# Minibinder design against an Acidobacteriota MarR family regulator

The target is a MarR family transcriptional regulator from Acidobacteriota, and the sequence used may be just one domain of it.

Target sequence: MSAPVEVLSRLLWLRDTAALPDRALADQLGLEPTALAALVRSHPERFHESLVFPLTAEERQKIPDAPVLAFTEAGAALLTGLLPEKEPALLGLLPAFAEARHVLTSQAELSARLAALEQKLEMVISALQGEAEEDAHPEHRIGFVAEDLPKGLKAKQRIAGKG

One side of the site is a helix carrying target P33, T34, A37, A38, V40 and R41, flanked by E32 and P44 in loops. The other side includes target E49, the nonpolar residues V52, P54, V68 and L69, and a stretch leading through T56 and A57 to R60.

Starting binder sequence: QFWLDFVYFATKLEKLPDASKSAKDAAYELVEAATLEQRGGVSSKDIENALKMLEREIEKVKDNEEISKILKAAYDIAYKFFERIKASQ

The two are predicted to dock like this:
Amino acid sequence: MSAPVEVLSRLLWLRDTAALPDRALADQLGLEPTALAALVRSHPERFHESLVFPLTAEERQKIPDAPVLAFTEAGAALLTGLLPEKEPALLGLLPAFAEARHVLTSQAELSARLAALEQKLEMVISALQGEAEEDAHPEHRIGFVAEDLPKGLKAKQRIAGKG
Amino acid sequence: QFWLDFVYFATKLEKLPDASKSAKDAAYELVEAATLEQRGGVSSKDIENALKMLEREIEKVKDNEEISKILKAAYDIAYKFFERIKASQ
């Protein structure tokens, strides 16, 4: 498995961004998570919360084996840059983050398209119901009532998009 | 920077399987309090509660020198943080 694919498989979606767990970054750098925490601790003016952040209690509950720190792309790149011998690790890190952004953008687009399709389907269903009611006019075939609508179609409207 | 100190201690505790959940939770409470302090929203009571949790955990692990050292160091830093917040309030 290539380094970009391995890193991508370990990325988390947190704070509306892709973030790399401290254990995953440490593995890529051949370090321990405590060494990463020590590096961040020794450079407080460089590591703002937009680059690296601790998980909240809520976030930790949702993630098995939750990390202490999560690194954005910029935070991971900055930390790797502090270690000149580890610069080659960027070849795995940066493409993984780029792919994560692409995947997330594609999921948002799919979600929007599903919502638009659901809206169009509702319009078609409404039009078909109107035509059925109009067809009942020429003959006394007034056995069809609105409550006989296929409830499966309404339930299928609630199929969650990814998001 | 207090939140960085607490993150360091939390990271060390996470690597130790004998560290109790309560000890780890106390470290995370301090991380959250210190992070929130940068925005002016922390009370000395929250830190005092974390100090009490650490104190109880230190008593429980007297025989484990490695964990005891980490918890005592975290306690000392947390106490300095507590005094800073009290002085600012």

On the binder's first helix, L4, Y8, T11 and K12 lie along the target helix, while W3 and V7 meet target P54 and L69, respectively. Salt bridges join binder D5 to target R41, binder E14 to target R60, and binder K15 to target E32. On the second helix, Y28 rests against target R60 and V68, V31 covers target P54, E32 hydrogen-bonds to the backbone of target A57, and R39 pairs with target E49.

All structures and binding outcomes described here come from computation, not measurement. Each round is compared with the baseline, the best design up to that point.

## Round 1: D5->Q

With D5->Q in the first helix, predicted affinity is lower. The aspartate forms a salt bridge with target R41, and glutamine removes the negative charge that complements the arginine. The variant cannot be placed reliably on the target, so the lost pairing is only a possible cause. The starting design remains the baseline.

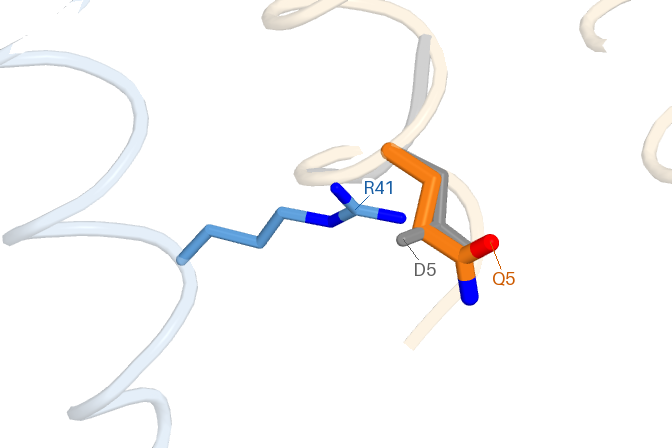
D5->Q beside target R41, with the variant overlaid on the baseline pose, the old side chain gray, the new one orange and target residues blue. The close-ups each come from a single predicted structure, whose polar contacts are dashed; some don't hold up in repeat predictions, and the text doesn't count them.

## Round 2: L4->Y and D5->W

Together, L4->Y and D5->W are predicted to impair binding. In the baseline, binder L4 nestles against target V40, R41 and P44, next to the D5 salt bridge. Adjacent aromatic rings may crowd this patch, but the variant has no dependable binding geometry, and neither mutation can be blamed individually. Both are dropped.

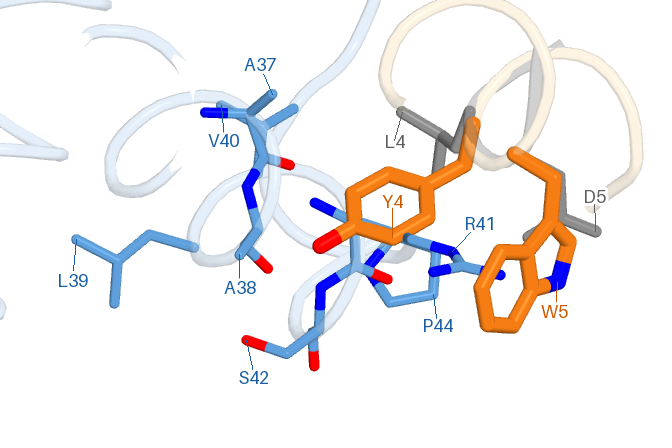
L4->Y and D5->W overlaid on the baseline pose, near target V40, R41 and P44.

## Round 3: S43->P

S43->P is predicted to be harmless, scoring about level with the baseline. The position lies in a binder loop, where neither serine nor proline keeps a consistent contact with the target, which probably explains the tolerance. Elsewhere, binder E32 picks up a contact with target T56. The baseline keeps its serine.

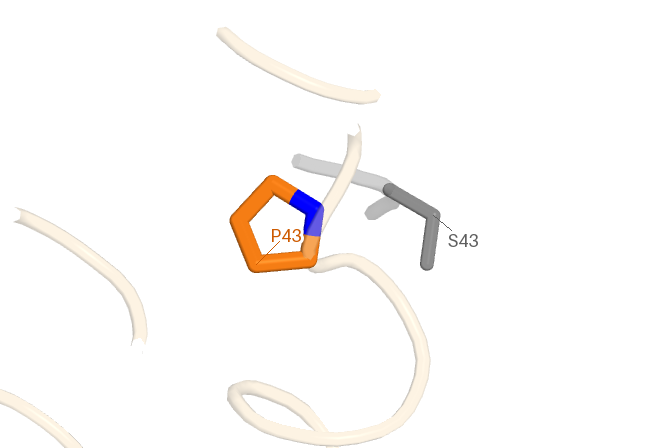
S43->P in a binder loop, with no target residue near enough to show.

## Round 4: T35->M

Predicted affinity is much higher with T35->M in the second helix. Threonine only grazes target P54, whereas methionine lies against both P54 and E49. Its longer, flexible side chain appears to span a gap that the short, branched threonine leaves open, bringing nonpolar surface onto the proline ring. M35 joins the baseline.

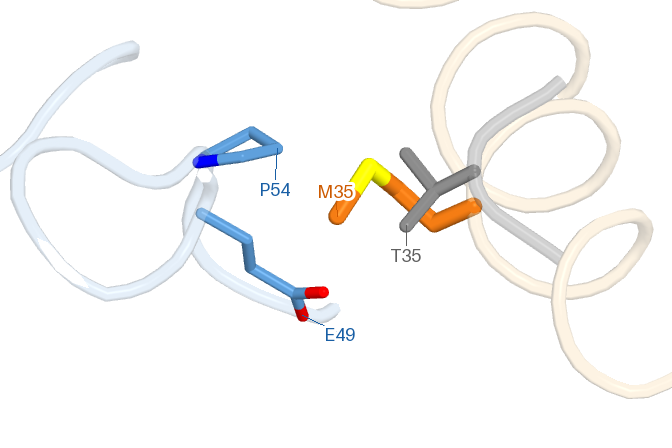
T35->M with target E49 and P54.

## Round 5: M35->R

M35->R scores below the new baseline. Arginine still reaches target E49 and P54 and adds a salt bridge to E49, but it also puts a positive charge near target R15. Binder L4 loses contact with target V40, and binder E32 loses its hydrogen bond to the backbone of target A57. Repulsion and these losses plausibly outweigh the new ion pair, so M35 stays.

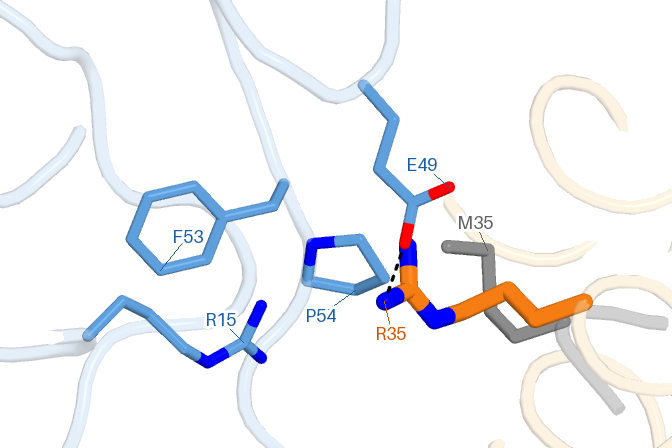
M35->R among target R15, E49, F53 and P54.

## Round 6: T11->S

T11->S, in the first helix, is expected to enhance affinity. Threonine sits against target P33, T34 and A37. Serine keeps only T34 of these, but hydrogen-bonds to its backbone, suggesting that removing the methyl group lets the hydroxyl approach the start of the target helix.

Other contacts shift too. Binder K15 gives up its salt bridge with target E32 and settles against T34, binder Y28 makes a hydrogen bond to target R60, and binder Q1 leaves target P44. S11 is carried forward.

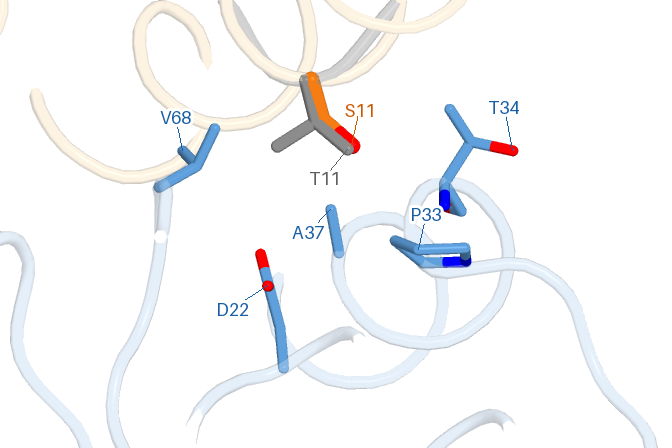
T11->S with target P33, T34, A37 and their neighbours.

## Round 7: Y8->E

Y8->E is predicted to be very harmful. The tyrosine, on the first helix, spreads across target A37, A38 and R41. Glutamate could in principle pair with the arginine, but the variant yields no trustworthy placement on the target. The likely cost is replacing a broad ring with a charged group over nonpolar alanines. Y8 is retained.

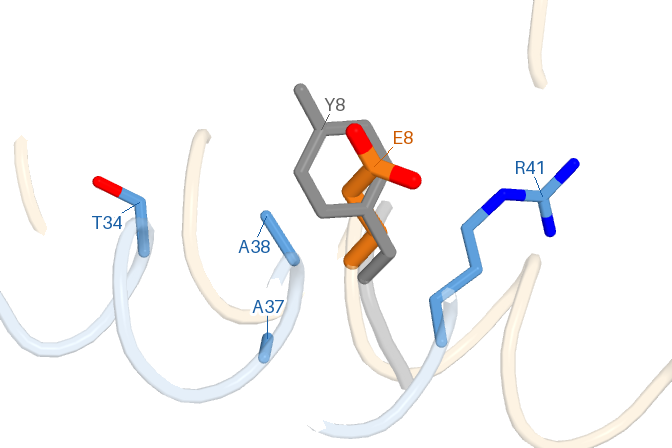
Y8->E facing target T34, A37, A38 and R41.

## Round 8: K15->E and E32->D

The binder mutations K15->E and E32->D are together predicted to improve binding. On the first helix, E15 keeps the lysine's contact with target T34 and adds a hydrogen bond to it, despite lying near the negative charge of target E32. On the second, the shorter D32 exchanges a backbone hydrogen bond with target A57 for a salt bridge with target R60.

Binder K12 also gains contact with target T34, while binder Y28 loses its hydrogen bond to target R60. Either new polar interaction could account for the gain, and both mutations enter the baseline.

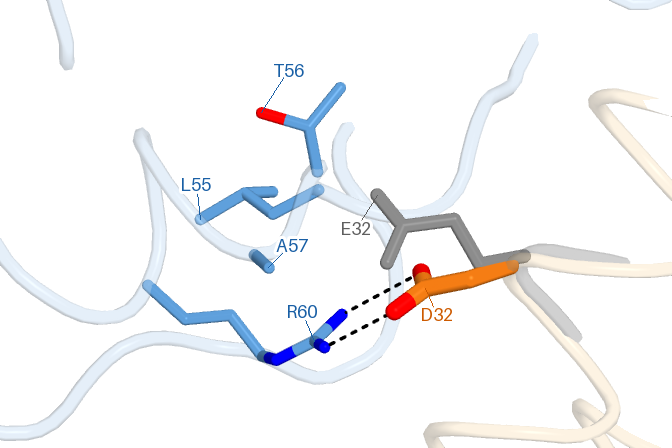
Binder E32->D with target L55, T56, A57 and R60.

## Round 9: D32->Y and Q38->Y

Combining D32->Y and Q38->Y on the second helix is expected to reduce affinity. Y32 leans on target T56 and A57 in place of the salt bridge to R60. Y38 contacts target E49, which glutamine hardly reaches, and hydrogen-bonds to target H48. Target R60 gains a salt bridge from binder E14 and a hydrogen bond from binder Y28. These additions may not make up for losing D32, though the mutations' effects cannot be separated. Neither is kept.

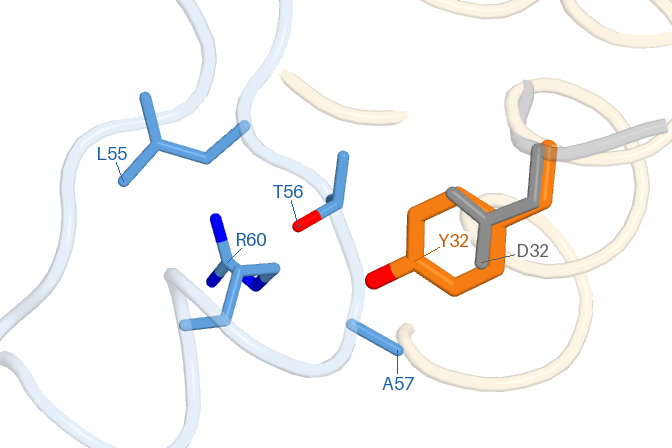
D32->Y with target L55, T56, A57 and R60.

## Round 10: D5->W

On its own, D5->W gives lower predicted affinity. Tryptophan rests against target R41 without the aspartate's salt bridge, and binder Y8 loses its own contact with that arginine. The bulky ring seems a poor substitute for a compact polar partner and may compete with the tyrosine. The baseline is unchanged.

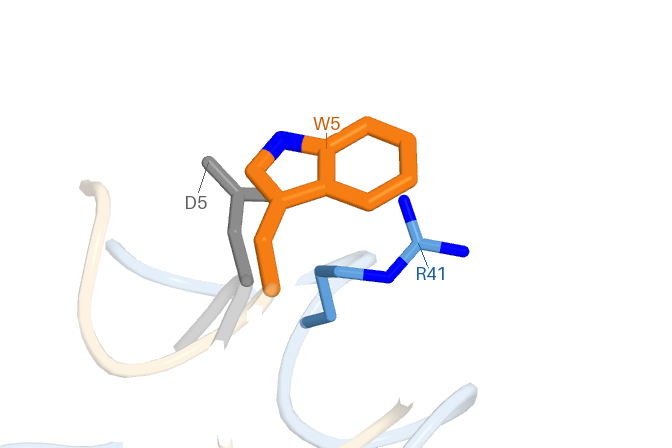
D5->W next to target R41.

## Round 11: Y8->S

Y8->S is predicted to impair binding. Serine only brushes target A37 and R41, where tyrosine covers both of them and A38. Binder S11 also loses its hydrogen bond to the backbone of target T34. Taken with the glutamate result, this suggests that the ring's surface helps seat the first helix. Y8 stays.

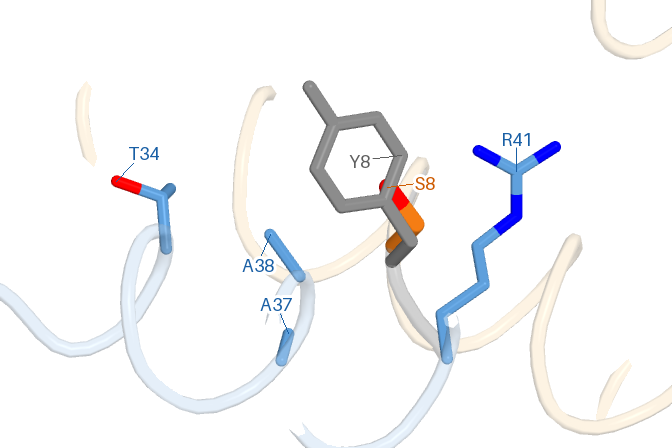
Y8->S facing target T34, A37, A38 and R41.

## Round 12: V31->Y

V31->Y, in the second helix, scores far below the baseline. Tyrosine preserves valine's contact with target P54, reaches R60, and hydrogen-bonds to both R60 and the L55 backbone. Elsewhere, binder L4 loses target V40. These contacts do not explain so large a drop, although the ring may be too big for the space between the proteins. The mutation is discarded.

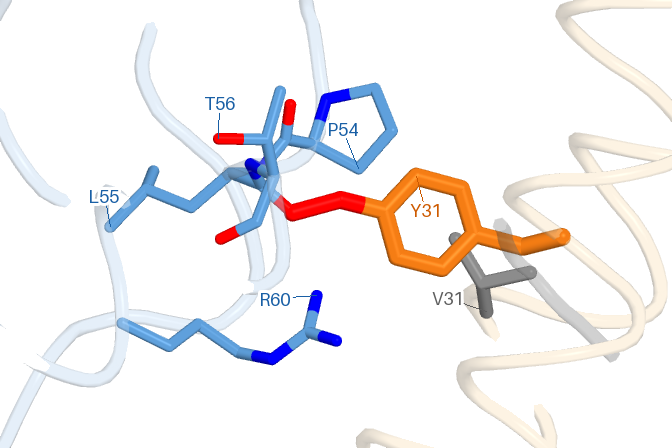
V31->Y among target P54, L55, T56 and R60.

## Round 13: V7->L and D32->E

Predicted affinity is much lower with V7->L and D32->E. On the first helix, leucine keeps valine's contacts with target P54 and L69 and adds V68, which binder E14 now touches too. Binder E32 forfeits the salt bridge to target R60 and merely skims T56 and A57. Crowding at position 7, the lost ion pair, or both could be responsible. V7 and D32 remain.

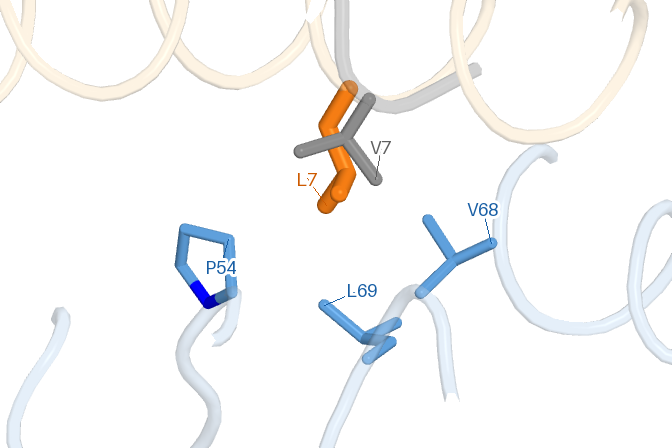
V7->L with target P54, V68 and L69.

## Round 14: V7->L and S11->R

Pairing V7->L with S11->R is expected to reduce affinity sharply. Leucine again adds target V68. Arginine gives up serine's backbone hydrogen bond and stretches across target D22, P33, T34, A37 and V68, forming a salt bridge with D22 but approaching the positive R23.

Binder E15 trades its hydrogen bond to target T34 for a salt bridge with target R23. Among other shifts, binder L4 and Y28 lose target V40 and V68, respectively. The added bulk may disturb the fit, but leucine is never tested alone, so its share is unknown. Neither mutation is adopted.

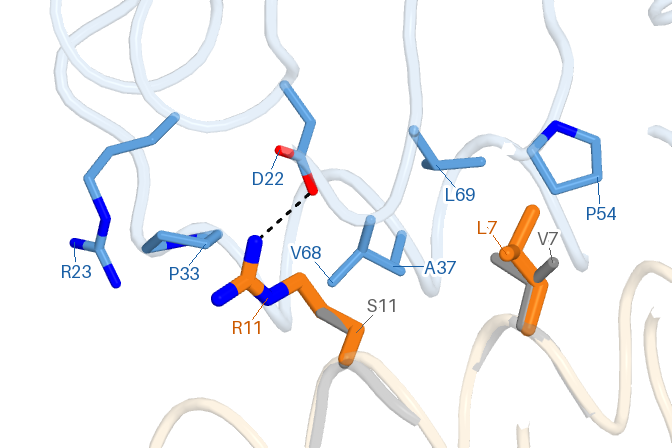
V7->L and S11->R with target D22, R23, P33, A37, P54, V68 and L69.

## Round 15: L4->A

L4->A leaves predicted affinity essentially unchanged. Alanine stays in touch with target R41 but no longer reaches V40 or P44. Binder W3 now meets target V40, which may compensate for the smaller side chain. With no clear gain, the baseline keeps L4.

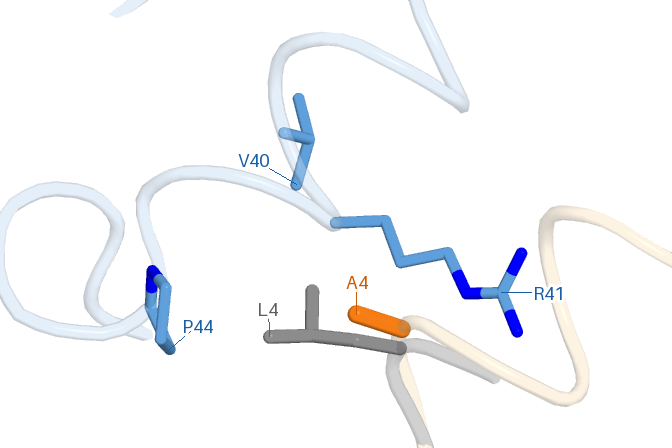
L4->A near target V40, R41 and P44.

## Round 16: D5->H

D5->H is predicted to be harmless, with no clear benefit. In place of the salt bridge, histidine lies against target R41 and hydrogen-bonds to it, while binder W3 gains contact with target V52. A negative charge therefore seems dispensable here. Polarity alone may not suffice, since glutamine scores lower in the starting design. D5 is retained.

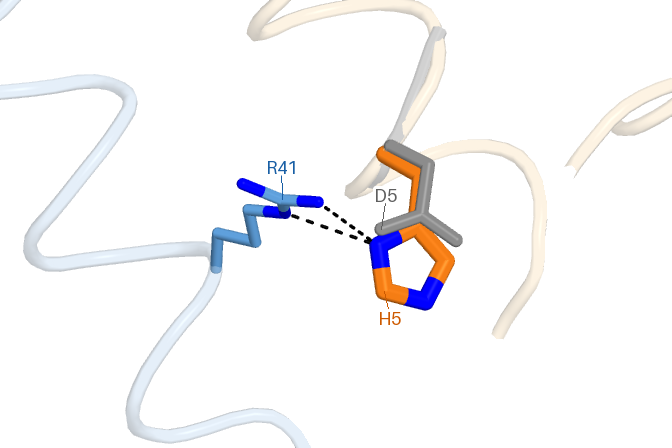
D5->H next to target R41.

## The design with T11->S, K15->E, E32->D and T35->M

The best design overall is the baseline from round 8. Its predicted affinity is much higher than that of the starting design, and its interface is modelled with confidence.

Final binder sequence: QFWLDFVYFASKLEELPDASKSAKDAAYELVDAAMLEQRGGVSSKDIENALKMLEREIEKVKDNEEISKILKAAYDIAYKFFERIKASQ

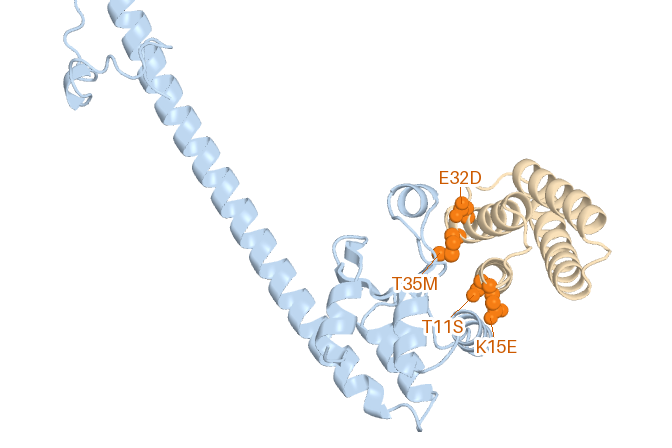
The whole final complex, with the target pale blue, the binder pale orange and the side chains that differ from the start as orange spheres.

## What the predictions favor for this target

Along the target helix, the predictions favor a broad ring at binder position 8, where tyrosine covers target A37, A38 and R41, and a small hydroxyl at position 11 to reach the backbone of target T34. Position 5 does best with aspartate or histidine engaging target R41. Position 4 tolerates alanine, and loop position 43 tolerates proline.

Around target P54, the largest predicted gain comes from a long, uncharged methionine at binder position 35, while compact valines remain the preferred choices at 7 and 31. Binder D32, paired with target R60, and binder E15, hydrogen-bonded to target T34, are favored in combination.

The predictions argue against glutamate or serine at binder position 8, glutamine or tryptophan at 5, arginine at 35 and tyrosine at 31. Larger residues at 4, 7, 11, 32 and 38 also score lower, though in paired mutations that leave their individual effects uncertain. Several of these variants add contacts yet lose predicted affinity, so a side chain's fit and its neighbouring charges appear to matter more than how much of the target it touches.